# Interface chemistry of a minibinder against a DUF559 protein

The binder covers a helical surface of the DUF559 domain-containing protein from Bifidobacterium bifidum. Segments from both ends of the target chain meet there, forming a nonpolar patch bordered largely by lysines and arginines.

Target sequence: MREFIDNAPYFLGKTACRTALQLVKANVLSPKESKARLVLLRHGLPDAEVNCHVDRAMFDSGKPMSLDIAWKHFKVAVEYDGDHHRTDKHQWRRDRKKRDRLRQLGWTIIVITADDIRDEVACAEFALNVARELTLRGCDVDFRVIAMTVEELARREKAADRKKRRESAV

Starting binder, 85 residues: NNNSSEEKERIKIQIEILEMMIRLVELEIEDVDEGSEEAKKAKEFLKAIKELKKFFEDNEDGDIDEEEVMDRVEEFEEDYEKFEQ

Computed backbone of the complex, before any changes:
């Protein structure tokens, strides 16, 4: 399997501050998804795309199917399932149709609830599950069993940005 | 009171993200020449991050108006754009 460590899309990309800005904005509307995304980053996973539109996946209305947290190149996604979605049958049917279609297109979709990010052990198990799926798809993940502190994460992201700048002629 | 607990967690997550951003900008300041335009922009943005963090810290009890939060985050995004330029 060819290693994807040289592929730019699986680390934070441009500047780590841009990722932090997007987390600040997302936390206003979707705090559990932002928590999940931060957990993954602190456990060493590469940054994901949020609200990712999936190519060639449309509802009957023509609206593109989107994913909360996705690594598009690897076709892995994480979706947060609030318990109250079960009381809205229209939303439940739409979610089911979306997941079936995306699985037919080769996506792995990891569905989590509040319990999956309740404490440090749950967070580590969630992050490990995501890391395993990404690794199976060829992503090189520097997984951390113990979540990095904010200071450690910031230093890691800065170092990754410096390496990317040196490797890029432009 | 589950609603109050969830609002406090939302605010704690915001503070954590802003702390990460502070450290990222401080590390950028270390990389640029003191007195440069880049250092000046980074220091101005650092002030904006700390002001937003203080806003959330002052409201940790969860009595934050969502429209005020959205307005402050939009202003903060403008501050980021000035820094990035």
């Amino acid at each position: 399997m060819r290693e994807f460590i040289d592929n730019a899309p699986y680390f934070l990309g441009k500047t780590a501050c841009r990722t932090a800005l997007q987390l600040v904005k997302a936390n206003v509307l979707s705090p559990k998804e932002s928590k999940a995304r931060l957990v993954l980053l602190r456990h060493g996973l590469p940054d994901a795309e949020v609200n990712c539109h999936v190519d060639r996946a449309m509802f009957d209305s023509g609206k593109p199917m989107s994913l909360d947290i996705a690594w598009k190149h690897f076709k892995v996604a994480v979706e947060y399932d609030g318990d109250h979605h079960r009381t809205d049958k229209h939303q439940w049917r739409r979610d089911r149709k979306k997941r079936d279609r995306l699985r037919q297109l080769g996506w792995t979709i990891i569905v989590i609830t509040a319990d999956d990010i309740r404490d440090e052990v749950a967070c580590a198990e969630f992050a490990l599950n995501v890391a395993r799926e990404l690794t199976l798809r060829g992503c090189d993940v520097d997984f951390r069993v113990i979540a990095m502190t904010v200071e450690e994460l910031a230093r890691r992201e800065k170092a990754a940005d410096r390496k990317k700048r040196r490797e890029s002629a432009v | 009171n589950n609603n109050s607990s969830e609002e406090k967690e939302r605010i704690k997550i915001q503070i954590e993200i802003l702390e990460m951003m502070i450290r990222l900008v401080e590390l950028e300041i270390e990389d640029v020449d003191e007195g440069s335009e880049e250092a000046k922009k980074a220091k101005e943005f650092l002030k904006a991050i700390k002001e937003l963090k203080k806003f959330f810290e002052d409201n940790e009890d969860g009595d934050i108006d969502e429209e005020e939060v959205m307005d402050r985050v939009e202003e903060f995004e403008e501050d980021y754009e000035k820094f990035e330029q």

Binder helix 1 lies across target A20, L23, V24, V150 and A154, with salt bridges near either end. Helix 3 covers the adjoining C17, L21 and K25. Structures and effects are computed, not measured, with each comparison resting on a score for the predicted interface. Each design derives from the parent sequence, the best so far, and is compared with it.

## The length of helix 1

The first replacement, E28D, shortens a binder glutamate that only grazes target K158 and R165. The design scores above the start and becomes the parent sequence. D28 forms a salt bridge with K158 and rests against target F11, while binder R10 gains contacts with N27 and V28. The shorter side chain may position its charge better in this setting.

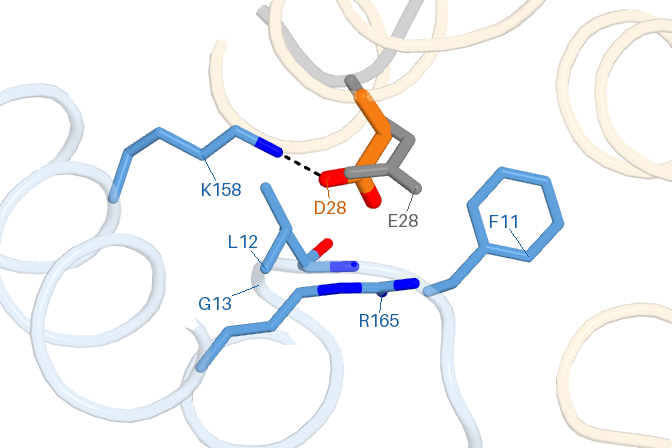
E28D near target F11, K158 and R165, with the old side chain gray, the new one orange and target residues blue. The close-ups each come from a single predicted structure, whose polar contacts are dashed; some don't hold up in repeat predictions, and the text doesn't count them.

R10M+M20L changes an arginine that meets target N27, V28 and P31, and a methionine lying against A20, V150 and L153. The pair is computed to be favorable, and both replacements are kept. M10 retains the backbone hydrogen bond to N27 but loses the bond to V28, while L20 trades target A20 for A154. Better nonpolar fit is plausible, although neither replacement is tested alone.

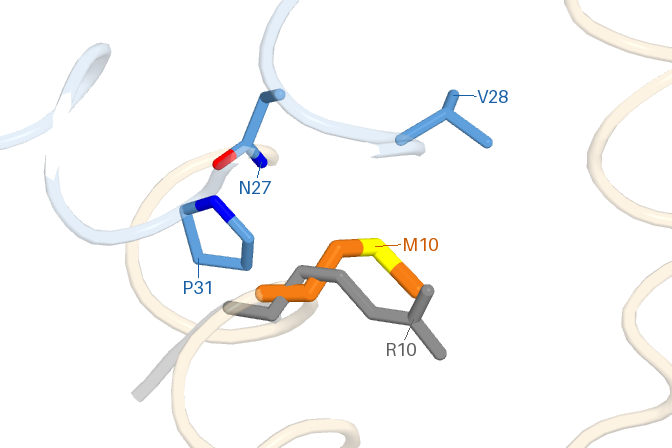
R10M beside target N27, V28 and P31.

In M10Q+R23Q, the outgoing methionine touches target N27 and P31, and the arginine pairs with E151 close to the like-charged R155. The score is essentially unchanged, so the parent sequence stays. Q10 hydrogen-bonds to the backbone of N27 and V28, and Q23 leans on E151. Losing both an attraction and a repulsion at position 23 may have little net effect.

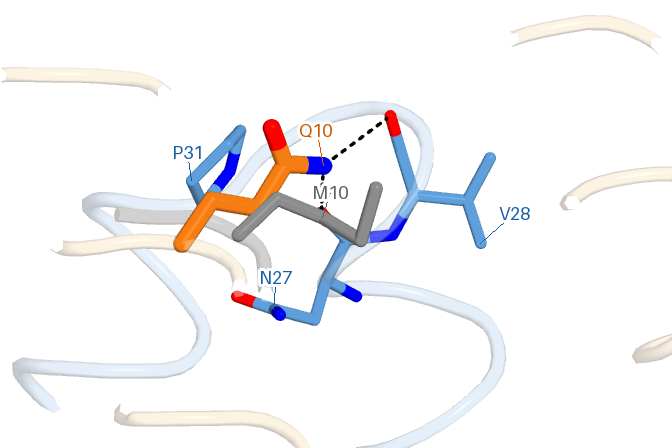
M10Q with target N27, V28 and P31.

I13N+I17H replaces two isoleucines, the first against target N27 and K35, the second against A20, L23 and V24. The combination is predicted to be tolerated but is not adopted. N13 hydrogen-bonds to N27 and the P31 backbone, and H17 to target S34, which may compensate for lost nonpolar contact.

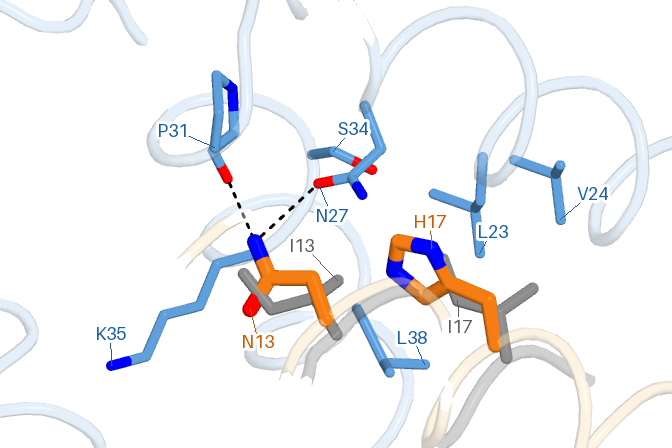
I13N+I17H among target L23, V24, N27, P31, S34 and K35.

## The nonpolar patch and its borders

I17L+F83Q alters the same isoleucine over target A20, L23 and V24, along with a helix 3 phenylalanine that only brushes K14 and C17. This design scores below the parent sequence. L17 exchanges A20 for L38, Q83 makes no stable target contact, and binder E84 loses a salt bridge to R18. Either replacement could be responsible.

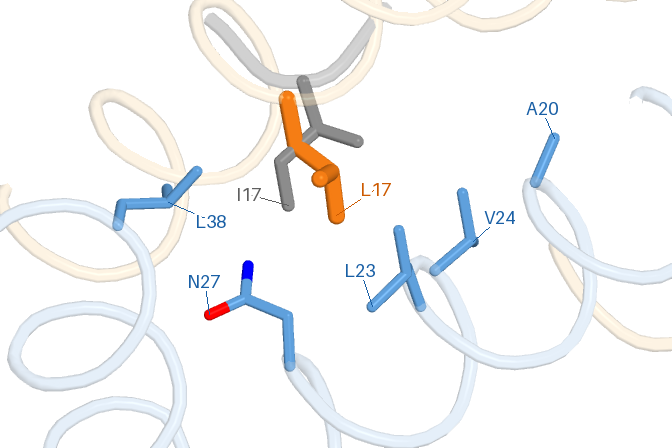
I17L near target A20, L23, V24, N27 and L38.

Binder L24 spans target A16, C17 and A154, and L24N puts an amide in its place. The replacement is predicted to diminish binding. N24 keeps A154 and hydrogen-bonds to target E157, but leaves A16 and C17. The new bond apparently does not repay the loss of a nonpolar link between the two target segments.

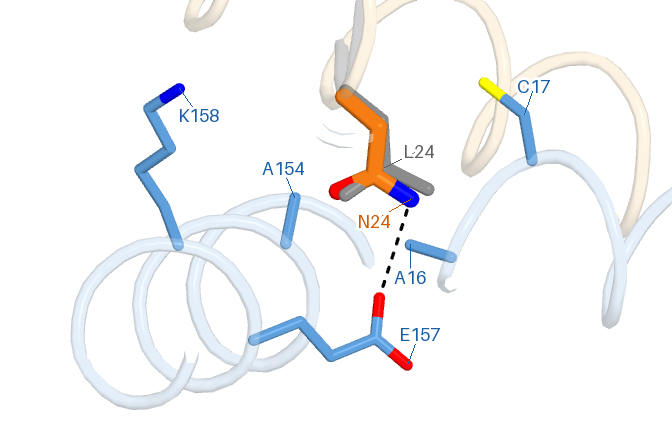
L24N among target A16, C17, A154 and E157.

I13E+R23W removes the isoleucine against target N27 and K35 and the arginine paired with E151. The result is predicted to be severely damaging. The binder adopts a different pose, with E13 scarcely reaching P31 and W23 lying against K35, L38 and V39. A charge at position 13 or the bulk of tryptophan may disfavor the original arrangement.

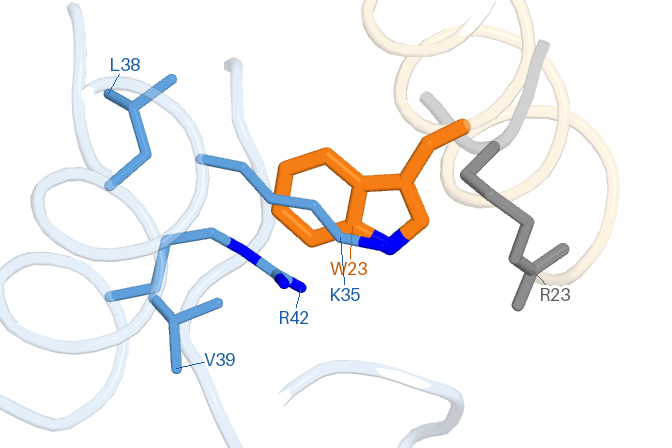
R23W near target K35, L38, V39 and R42, with the parent binder superimposed on this design's pose.

L24N+E84Q changes the leucine on target A16, C17 and A154 together with the glutamate paired with R18. It is inferior by the score. N24 again bonds to E157 and lacks the C17 contact, while Q84 gives up the salt bridge and touches target K14. Because L24N is unfavorable alone, the effect of E84Q remains unclear.

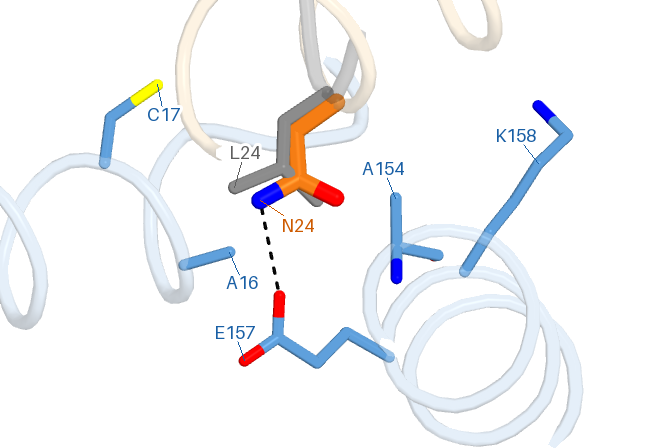
L24N, made alongside E84Q, with target A16, C17, A154 and E157.

I13V+L27M exchanges nonpolar residues at two sites, one facing target N27 and K35, the other A154, R155 and K158. The design scores level with the parent sequence, which is retained. Both new side chains keep the same partners, suggesting some latitude in size and shape.

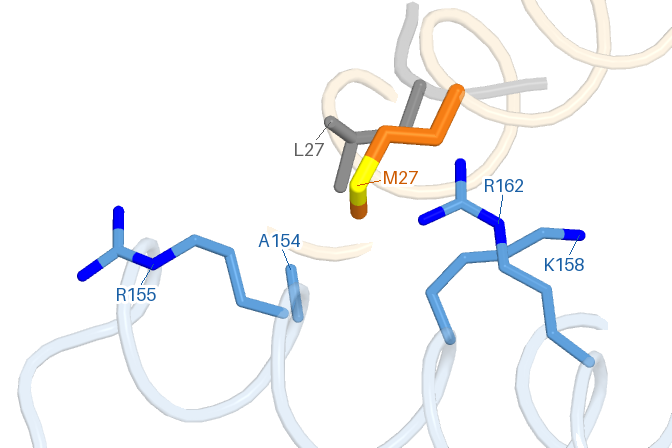
L27M beside target A154, R155, K158 and R162.

## Helix 3 and the charged rim

M10L+Y80E replaces the methionine at target N27 and P31 and a tyrosine covering C17, R18 and L21. This pair is computed to be strongly unfavorable. L10 preserves the backbone bond to N27 and the P31 contact, but E80 hardly reaches C17. Binder I17 also loses V24, and L24 loses C17. Removal of the aromatic ring is the likelier cause, although it is not isolated.

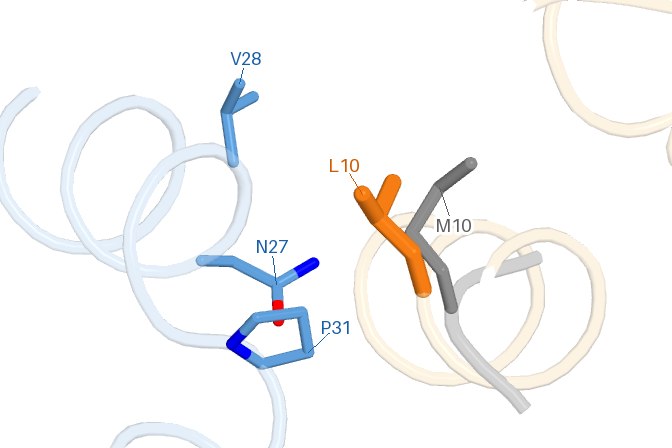
M10L near target N27, V28 and P31.

L27Y+D28E involves the leucine along target A154, R155 and K158 and the aspartate paired with K158. The predicted effect is neutral, and neither replacement is carried forward. Y27 keeps the leucine's partners, and E28 maintains the salt bridge. Glutamate can therefore also reach K158 in this context, so the pairing may matter more than which acid provides it.

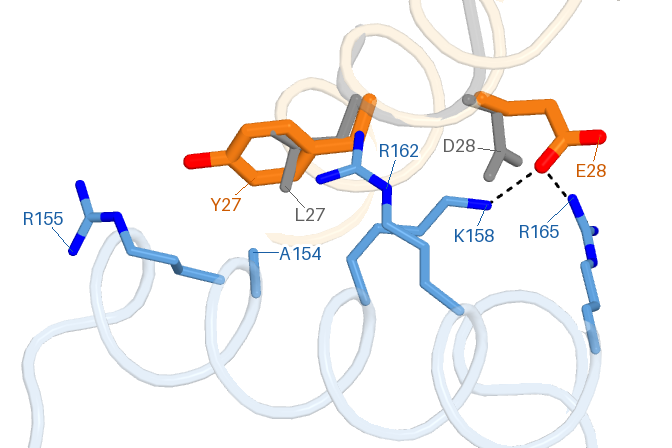
L27Y+D28E facing target A154, R155, K158, R162 and R165.

F83I changes only the phenylalanine that skims target K14 and C17. Predicted binding diminishes. I83 has no lasting target contact, and C17 now meets binder F45 instead of L24. Direct contacts explain little here, and the ring may instead support the arrangement of the binder's helices.

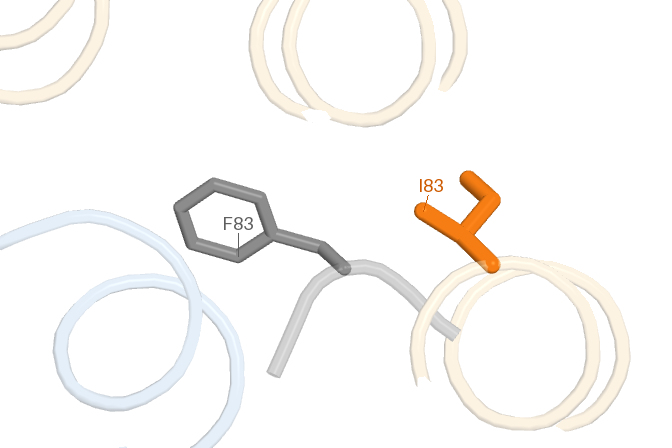
F83I, with the parent binder superimposed on this design's pose and no target residue close enough to show.

R23Y+V32M replaces the arginine near target E151 and R155 and a loop valine with no consistent target contact. The design is superior by the score and becomes the parent sequence. Y23 lies against V150 and E151, binder E16 gains contact with V150, and M32 still has no steady partner. Since the earlier R23Q design also removes the positive charge without a gain, ring packing may be what helps, though a contribution from M32 cannot be excluded.

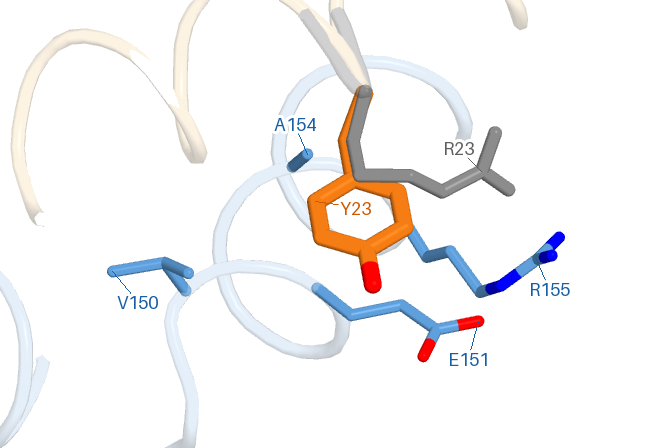
R23Y beside target V150, E151, A154 and R155.

## The surface around target V24

I17F puts an aromatic ring in place of the isoleucine on target A20, L23 and V24. It scores below the new parent sequence. F17 reaches N27, S34 and L38 but leaves A20, suggesting that fit at this spot matters more than a wider spread of contacts.

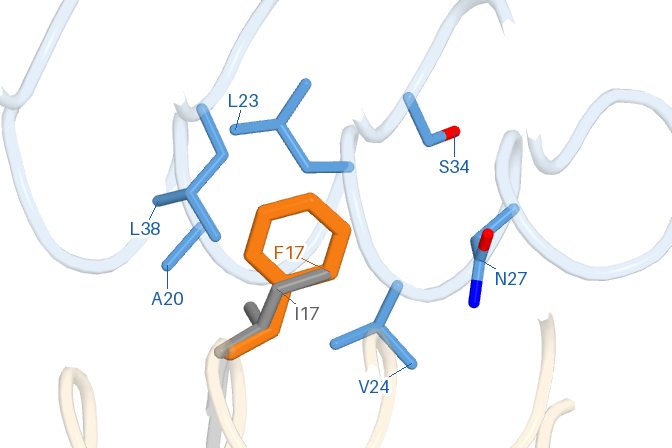
I17F among target A20, L23, V24, N27, S34 and L38.

I17H+E77A changes that isoleucine again, along with a glutamate that touches target L21 and forms a salt bridge with K25. The combination is computed to be unfavorable. H17 contacts L23, N27 and L38 without the S34 hydrogen bond seen alongside I13N, and A77 retains only a glancing contact with L21. Uncompensated loss of packing and the missing salt bridge may both contribute.

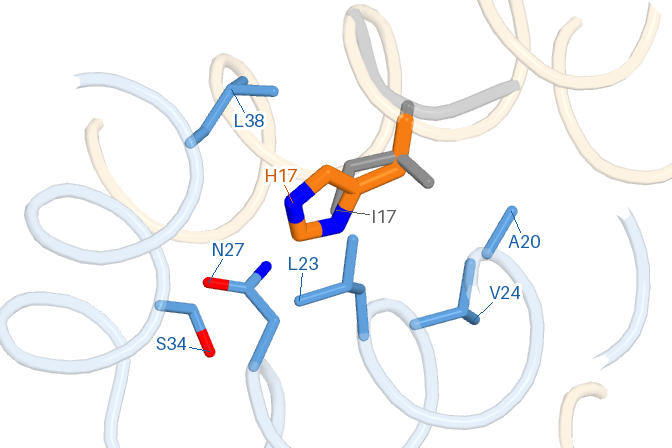
I17H near target A20, L23, V24, N27, S34 and L38.

## The whole interface

The best design carries R10M+M20L+R23Y+E28D+V32M. It scores far above the start, and its interface is predicted with confidence.

Final sequence: NNNSSEEKEMIKIQIEILELMIYLVELDIEDMDEGSEEAKKAKEFLKAIKELKKFFEDNEDGDIDEEEVMDRVEEFEEDYEKFEQ

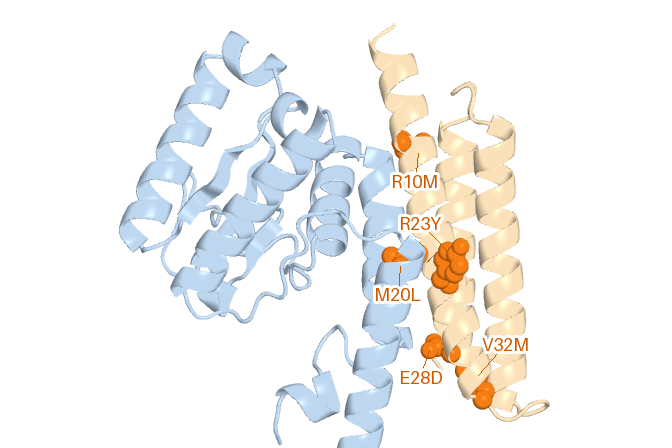
The final complex, with the target pale blue, the binder pale orange and side chains that differ from the start as orange spheres.

The predictions favor a nonpolar stripe on helix 1, with I17 on target A20, L23 and V24, L20 on V150, L153 and A154, and L24 linking A16 and C17 to A154. Aromatic residues flank it in the best design: Y23 over target V150 and E151, and Y80 over C17, R18 and L21. Binder acids meet the basic rim, pairing E9 with K32 and K35, E16 with R42, D28 and D31 with K158, E30 and D31 with R162, E77 with K25, and E84 with R18. Most of these pairs are not tested individually.

Binder positions 10, 13 and 27 appear to accept several uncharged side chains. The predictions argue against asparagine at 24, phenylalanine at 17 and replacing F83, despite its marginal target contact. On the less certain evidence of paired replacements, they also discourage glutamate at 13 or 80, tryptophan at 23 and removing the acid at 77.